The target is a GTP cyclohydrolase: MSMFVVISTYKKSLDEIDKKREEHLAYVKNFILSGKFLAVGRKNPVNGAVIIAHNVTKNELEKIFRNDPYYLNGLAEYSITEFNPASFAKGIKETLKNLEK

The starting binder is a 126-residue nanobody: EVQLLESGGGLVQAGDSLRLSCAASGRTSSIQTMGWFRQAPGKEREFVAAISRSGSSTYYADSVKGRFTISRDNAKNTVYLQMNSLKPEDTAIYYCAASEIDLGELALYKVLYTYWGQGTQVTVSS

Structure prediction before any mutation:
């Protein structure tokens, strides 16, 4: 089972980023609802975001971010780290299995 | 699917209180966040308040903090918006909304809500 940490880095000011934020969130919503994005949040300090993903291939994930309004408008760049979880906290593995359905 | 039905709107005077209700029906077990938005004539629909499924987390727009209180009764699948110290600026159509996502602080973004009610008019006269 592969999981991913995706780090976004903003290339423009927050004012410019935020002009596209609703469009970006509408896009990201699809992957949260499908269980592919387990967590999404802005970094502290706010210079990008972190996404935890599963139930995708690396190629699929790359395509997802290449079609993100932030990427399409030159506002952010992304790095993807794949890992294979060695262990899980109680209940997490079952939850992930249910989200794949 | 989920259906939302607002009630409790009306015409009141500045300084009055009003309580809105939003009853959810259908596949309500999938709902993780419920909220209220409002739309004044000629303006975009704006966030008012939201509450998590458990009721433990509440979120408010700055313009209503201290005056409005969101609450829920899970036995009735109903969310309430208690609106106190109403101002003419609060005049709007109030919409109930629901999301299958536990939105947290992202609750202010209307694009993240999947289900919407028909709205109920609140008019506050001076």
């Amino acid at each position: 089972m592969s999981m991913f940490v995706v780090i976004s880095t903003y290339k423009k000011s927050l004012d410019e980023i935020d002009k596209k934020r609703e469009e970006h969130l509408a896009y990201v919503k699809n992957f949260i609802l499908s269980g592919k994005f387990l967590a999404v949040g802005r970094k502290n300090p706010v210079n990008g975001a972190v996404i935890i993903a599963h139930n995708v291939t690396k190629n699929e994930l790359e395509k997802i971010f290449r079609n993100d309004p932030y990427y399409l408008n030159g506002l952010a760049e992304y790095s993807i780290t794949e890992f294979n979880p060695a262990s899980f906290a109680k209940g997490i593995k079952e939850t992930l299995k249910n989200l794949e359905k | 699917e989920v259906q939302l039905l607002e009630s409790g709107g009306g015409l009141v005077q500045a300084g009055d209180s009003l309580r809105l209700s939003c009853a959810a029906s259908g596949r309500t077990s999938s709902i993780q966040t419920m909220g209220w938005f409002r739309q004044a004539p000629g303006k975009e629909r704006e966030f008012v308040a939201a509450i998590s499924r458990s009721g433990s987390s509440t979120y408010y727009a700055d313009s209503v903090k201290g005056r409005f209180t969101i609450s829920r009764d899970n036995a009735k699948n109903t969310v309430y918006l208690q609106m106190n110290s109403l101002k003419p600026e609060d005049t709007a159509i109030y919409y109930c909304a629901a999301s299958e996502i536990d939105l947290g602080e992202l609750a202010l973004y209307k694009v993240l809500y999947t289900y919407w009610g028909q709205g109920t008019q609140v008019t506050v006269s001076s």

Every structure and outcome here came from computational prediction, and none was measured in an assay. Residues are numbered sequentially along each chain, without an antibody numbering scheme.

The site lay on a helical stretch of the target, which the binder met with its CDR3 loop. The binder's Tyr109 hydrogen-bonded to the target's Arg21 and packed against Arg21, Glu22 and Leu25. Val111 rested on the target's Ala26 and made a backbone hydrogen bond to Lys29. Leu112 lay against the target's Leu25 and Lys29, and Ile101 against its Ile32 and Leu33. All substitutions were in the binder, and this design served as the first lead.

Round 1 put glycine in place of Lys110 and glutamate in place of Val111. The predicted outcome was a large loss of engagement. The model could not place the variant reliably. Lys110 had only grazed the target's Glu22, but Val111 had covered Ala26, a small nonpolar surface where a carboxylate would plausibly be unwelcome.

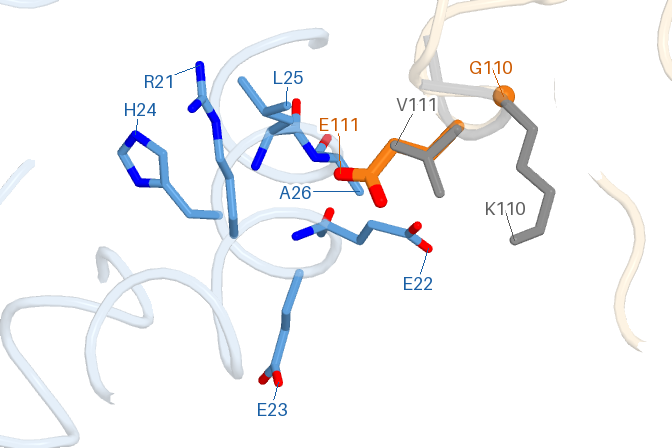
Gly110 and Glu111, laid onto the earlier pose near the target's Glu22, Leu25 and Ala26, with old side chains gray, new ones orange and target residues blue. Each close-up shows one of several predicted models, with close polar atoms joined by dashes; only those that persist from model to model count as bonds in the text.

Round 2 tried glycine in place of Ser56, in CDR2, and histidine in place of Lys110. The variant was predicted to bind more strongly and became the current lead. Position 56 made no lasting contact before or after, and histidine brushed the target's Glu22 as lightly as lysine had. Ile101 gained packing against the target's Lys29, but the substituted residues' own contacts did not explain the gain.

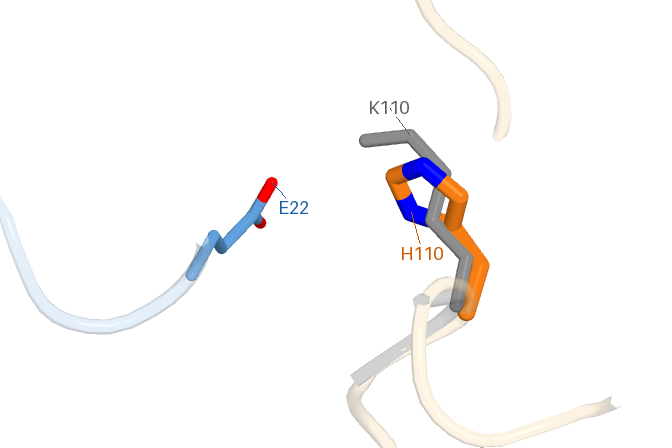
Histidine in place of Lys110, beside the target's Glu22.

Round 3 combined isoleucine in place of Leu108, phenylalanine in place of Leu112 and aspartate in place of Thr114. For this binder, the set greatly hindered predicted binding. Leu108 had lacked a stable contact, Leu112 had packed on the target's Leu25 and Lys29, and Thr114 had just reached Lys29. With no dependable pose for the variant, the cause remained unclear.

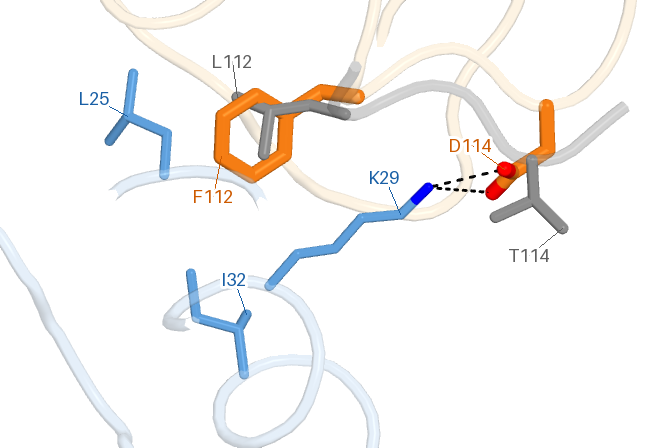
Phe112 and Asp114, with the target's Leu25, Lys29 and Ile32.

Round 4 introduced tyrosine in place of His110, glutamine in place of Leu112 and tryptophan in place of Tyr113. So changed, the binder was expected to be a far looser partner. No convincing complex emerged. His110 and Tyr113 had been marginal contacts, so a polar amide against the target's Leu25 was a reasonable suspect, though the larger rings could also have contributed.

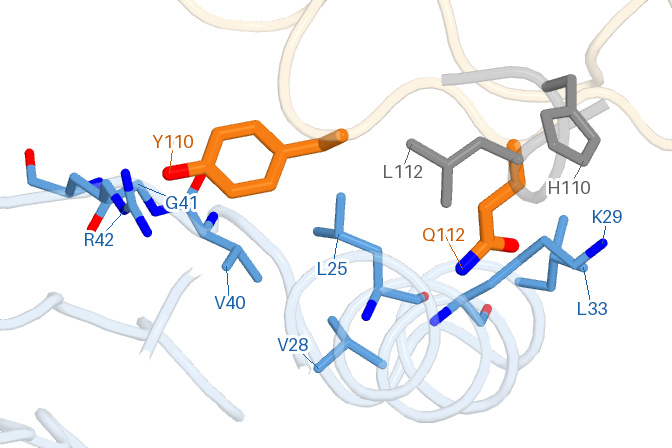
Tyr110 and Gln112, laid onto the earlier pose near the target's Leu25, Val28 and Lys29.

Round 5 paired aspartate in place of Ser52, in CDR2, with phenylalanine in place of Leu112. The result was a steep drop in predicted engagement, and the pose was uncertain. Ser52 had held no steady contact. Phe112 had also featured in round 3, suggesting that this lead accommodated a ring poorly beside the target's Leu25 and Lys29, although it was never tested alone.

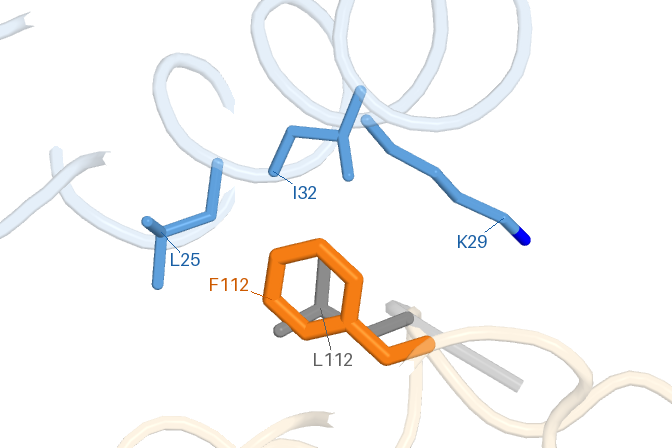
Phenylalanine in place of Leu112, with the target's Leu25, Lys29 and Ile32.

Round 6 placed tyrosine at Ile101, aspartate at Tyr109 and tryptophan at Leu112. The variant was predicted to bind far less strongly than the current lead, and it found no reliable position. All three original residues had packed against the target's helix. Aspartate removed the ring lying on Arg21 and Leu25, while the bulkier newcomers may have crowded the surface from Leu25 to Leu33.

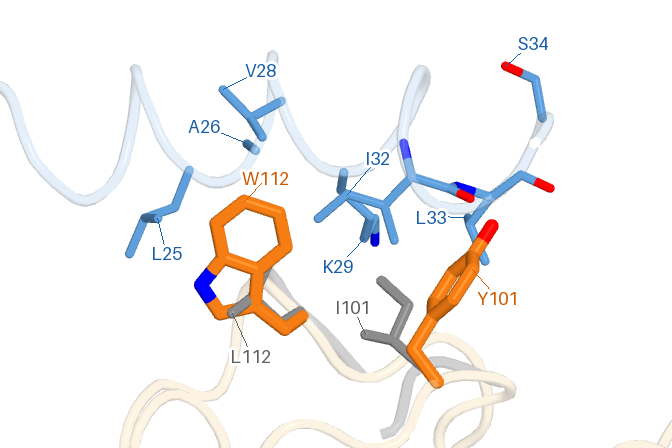
Tyr101 and Trp112, laid onto the earlier pose near the target's Leu25, Lys29, Ile32 and Leu33.

Round 7 brought aspartate in place of Ser52, phenylalanine in place of Leu106 and lysine in place of His110. Together they helped predicted binding, and all were carried forward. Leu106 had barely reached the target's Arg21 and Leu25, whereas Phe106 packed on Val40, Gly41 and Arg42, along a neighboring strand. Lys110 formed a salt bridge with the target's Glu22, and Tyr109 moved its hydrogen bond from Arg21 to Arg42. Asp52 had no steady contact. The ring's longer reach and the charge pair were both plausible sources of the gain.

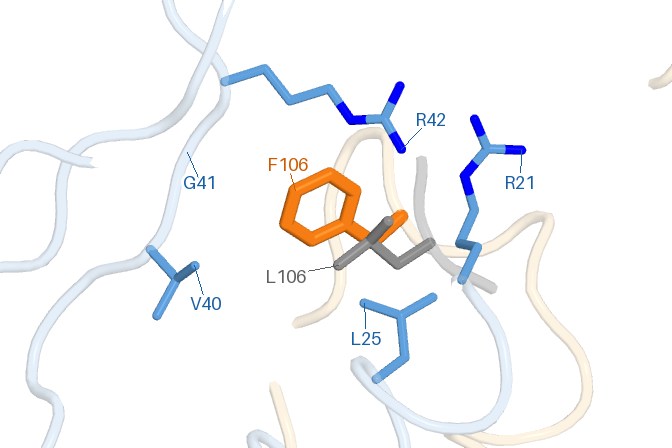
Phenylalanine in place of Leu106, with the target's Arg21, Leu25, Val40, Gly41 and Arg42.

Round 8 tested arginine in place of the binder's Ser30, in CDR1, alanine in place of Val111 and aspartate in place of Thr114. These were expected to make a much looser partner. The model settled on no trustworthy pose. Ser30 had lacked a stable contact, but in the current lead Val111 packed on the target's Leu25 and Ala26, and Thr114 hydrogen-bonded to Lys29. Trimming valine to a methyl group may have removed useful packing.

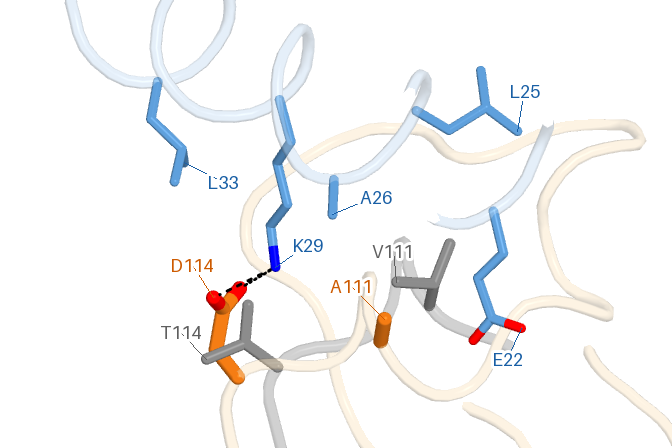
Ala111 and Asp114, with the target's Glu22, Leu25, Ala26 and Lys29.

Round 9 used leucine in place of Phe106 and alanine in place of Val111. The predicted outcome was a large loss. Leu106 gave up the target's strand and only skimmed Arg21, and Tyr109 lost its hydrogen bond to Arg42. Ala111 kept the target's Ala26 and Lys29 and gained packing and a backbone hydrogen bond at Glu22, but left Leu25. The new contacts apparently could not compensate, though the two substitutions' effects were inseparable.

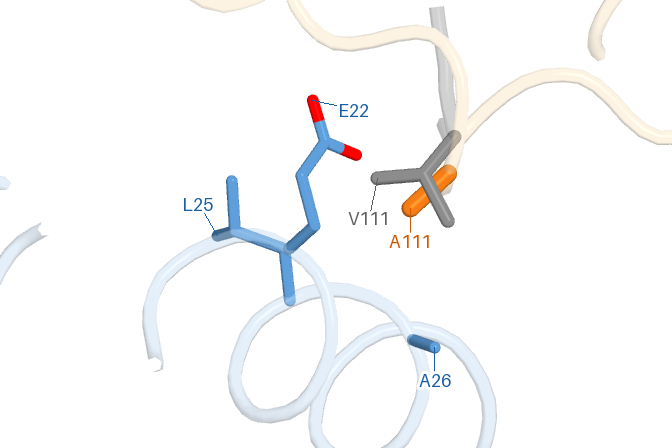
Alanine in place of Val111, with the target's Glu22, Leu25 and Ala26.

Round 10 put lysine in place of Val111 and glutamate in place of Tyr113. This variant was computed to bind much less strongly than the current lead, and could not be positioned with confidence. Tyr113 had hardly touched the target's Lys29. As in round 1, a charged residue had replaced the valine on Ala26, suggesting that neither charge suited that spot.

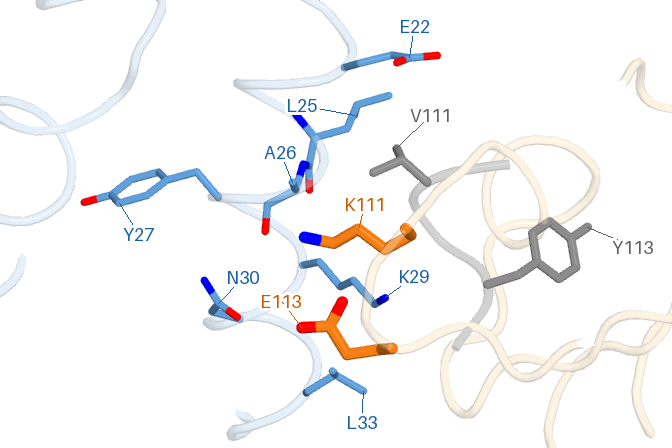
Lys111 and Glu113, laid onto the earlier pose near the target's Glu22, Leu25, Ala26 and Lys29.

Round 11 combined threonine in place of Ile101, tryptophan in place of Tyr109 and asparagine in place of Leu112. The trio severely hindered predicted binding, leaving no credible pose. Threonine and asparagine offered less nonpolar surface to the target's Leu25, Ile32 and Leu33, and tryptophan lacked tyrosine's hydroxyl, the likely partner of Arg42. Any of these could have mattered.

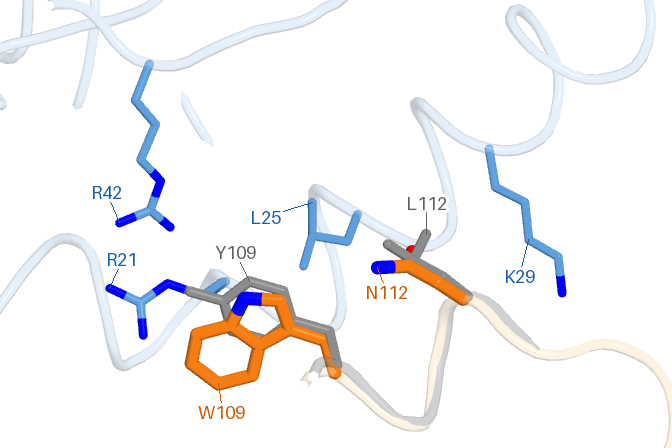
Trp109 and Asn112, laid onto the earlier pose near the target's Arg21, Leu25, Lys29 and Arg42.

Round 12 applied isoleucine in place of Leu108, phenylalanine in place of Leu112 and aspartate in place of Thr114. This time the set was predicted to give a tighter partner, which became the current lead. Phe112 packed on the target's Leu25 and Lys29, as leucine had, and Asp114 turned a hydrogen bond to Lys29 into a salt bridge. Ile108 made no lasting contact, and Phe106 lost touch with the target's Gly41. A lysine offers both a hydrocarbon stem and a charged tip, so a ring and a carboxylate can suit it together. The same set had fared badly in round 3, before Asp52, Phe106 and Lys110 were installed; perhaps these steadied the loop enough to accept it.

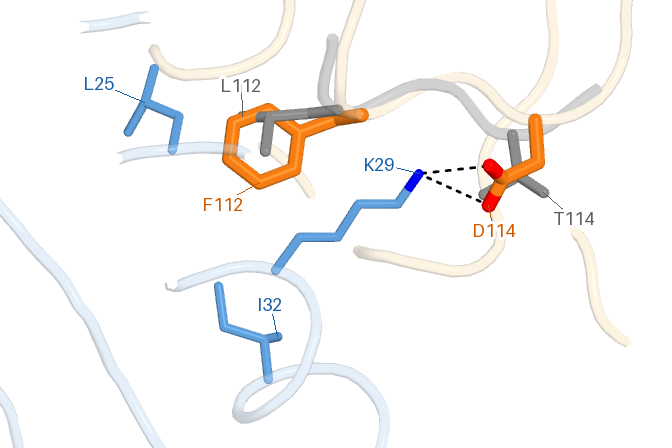
Phe112 and Asp114, with the target's Leu25, Lys29 and Ile32.

Round 13 tried glycine in place of Lys110, tyrosine in place of Phe112 and glutamate in place of Asp114. Predicted engagement fell sharply. Tyr112 kept the target's Leu25 and Lys29 and added Ile32, but Glu114 packed on Leu33 and abandoned the salt bridge to Lys29, suggesting that the acid's length mattered. Lys110 only brushed the target's Glu22 by this stage; glycine lost even that and may have made the loop more flexible.

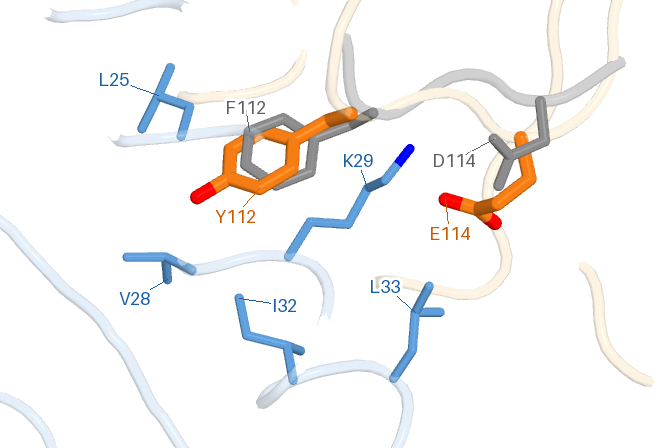
Tyr112 and Glu114, with the target's Leu25, Lys29, Ile32 and Leu33.

Round 14 returned leucine in place of Phe112 and threonine in place of Asp114. The variant was predicted to bind less strongly than the current lead. Leu112 covered the same target residues, and Phe106 picked up packing on Arg42, but the salt bridge to Lys29 reverted to a hydrogen bond. Because Ile108 remained, the comparison supported Phe112 and Asp114 as a pair, without dividing the credit.

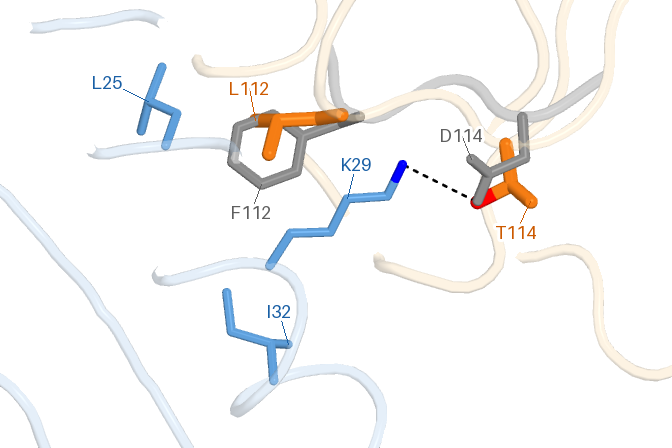
Leu112 and Thr114, with the target's Leu25, Lys29 and Ile32.

Round 15 introduced asparagine in place of Asp52, asparagine in place of Ile108 and leucine in place of Phe112. These greatly hindered predicted binding. Neither asparagine held a steady contact, yet the interface shifted. Leu112 kept its packing and took over the backbone hydrogen bond to the target's Lys29 from Val111, which also left Ala26. Phe106 moved from the target's Val40 to Leu25, Tyr109 hydrogen-bonded to Arg21, and Ile101 gained Lys29. Residues without direct contacts may have helped to shape the loop.

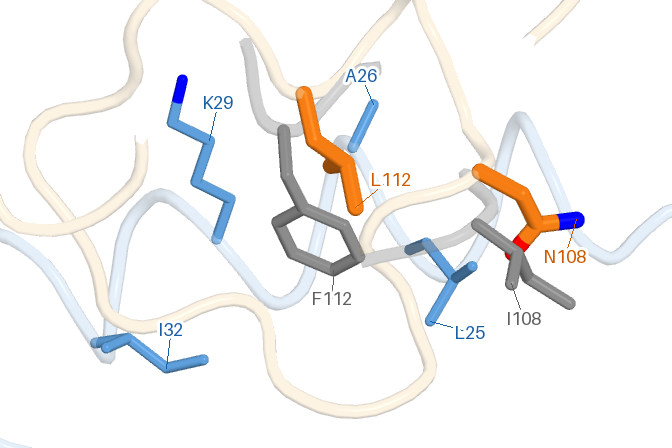
Leu112 and Asn108, with the target's Leu25, Ala26, Lys29 and Ile32.

Round 16 put leucine in place of Ile101 and tyrosine in place of Val111. The binder was expected to become a far looser partner. No reliable pose was found. Tyrosine may have been too large for valine's seat on the target's Leu25 and Ala26, and leucine's different branching may have fitted Ile32 and Leu33 less well.

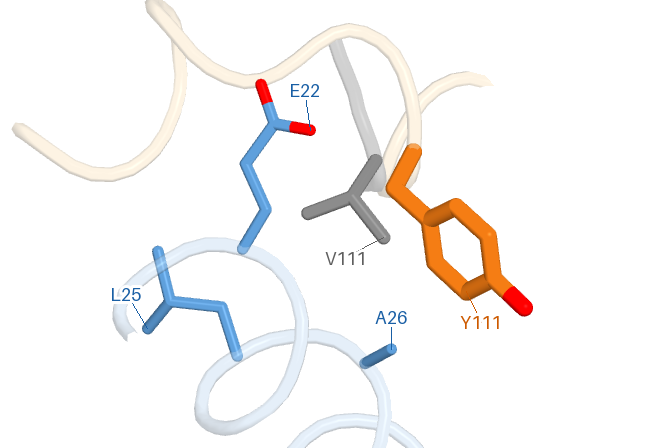
Tyrosine in place of Val111, laid near the target's Glu22, Leu25 and Ala26.

The best design overall came from round 12: EVQLLESGGGLVQAGDSLRLSCAASGRTSSIQTMGWFRQAPGKEREFVAAIDRSGGSTYYADSVKGRFTISRDNAKNTVYLQMNSLKPEDTAIYYCAASEIDLGEFAIYKVFYDYWGQGTQVTVSS

It differed from the start by Asp52, Gly56, Phe106, Ile108, Phe112 and Asp114. It was predicted to bind far better than the starting nanobody, although the modelled interface was only moderately confident.

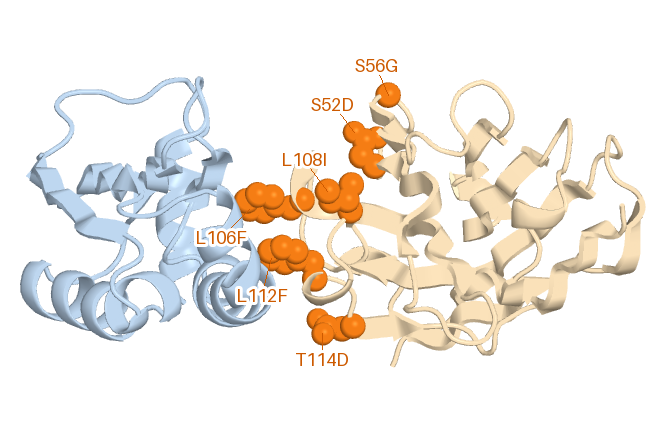
The final complex, with the target pale blue, the binder pale orange and the side chains that differ from the start as orange spheres.

Against this target, the predictions favor a CDR3 that covers the helix with well-fitted nonpolar side chains and reaches the adjacent strand. They favor isoleucine at binder position 101 for the target's Ile32 and Leu33, phenylalanine at 106 for Val40, and tyrosine at 109 to pack on Arg21, Leu25 and Arg42 while hydrogen-bonding to Arg42. Position 111 suits a compact valine over Leu25 and Ala26, with its backbone bonded to Lys29. Phenylalanine at 112, against Leu25 and Lys29, and a short acid at 114, paired with Lys29, were favored together, but only once Asp52, Phe106 and Lys110 were present.

The predictions argue against charged, smaller or much larger residues at 111, polar amides at 112, glycine at 110, a longer acid at 114, and replacing Ile101 or Tyr109. Each warning comes from combined substitutions, so it is an inference, and a substitution disfavored in one lead may deserve another trial in the next.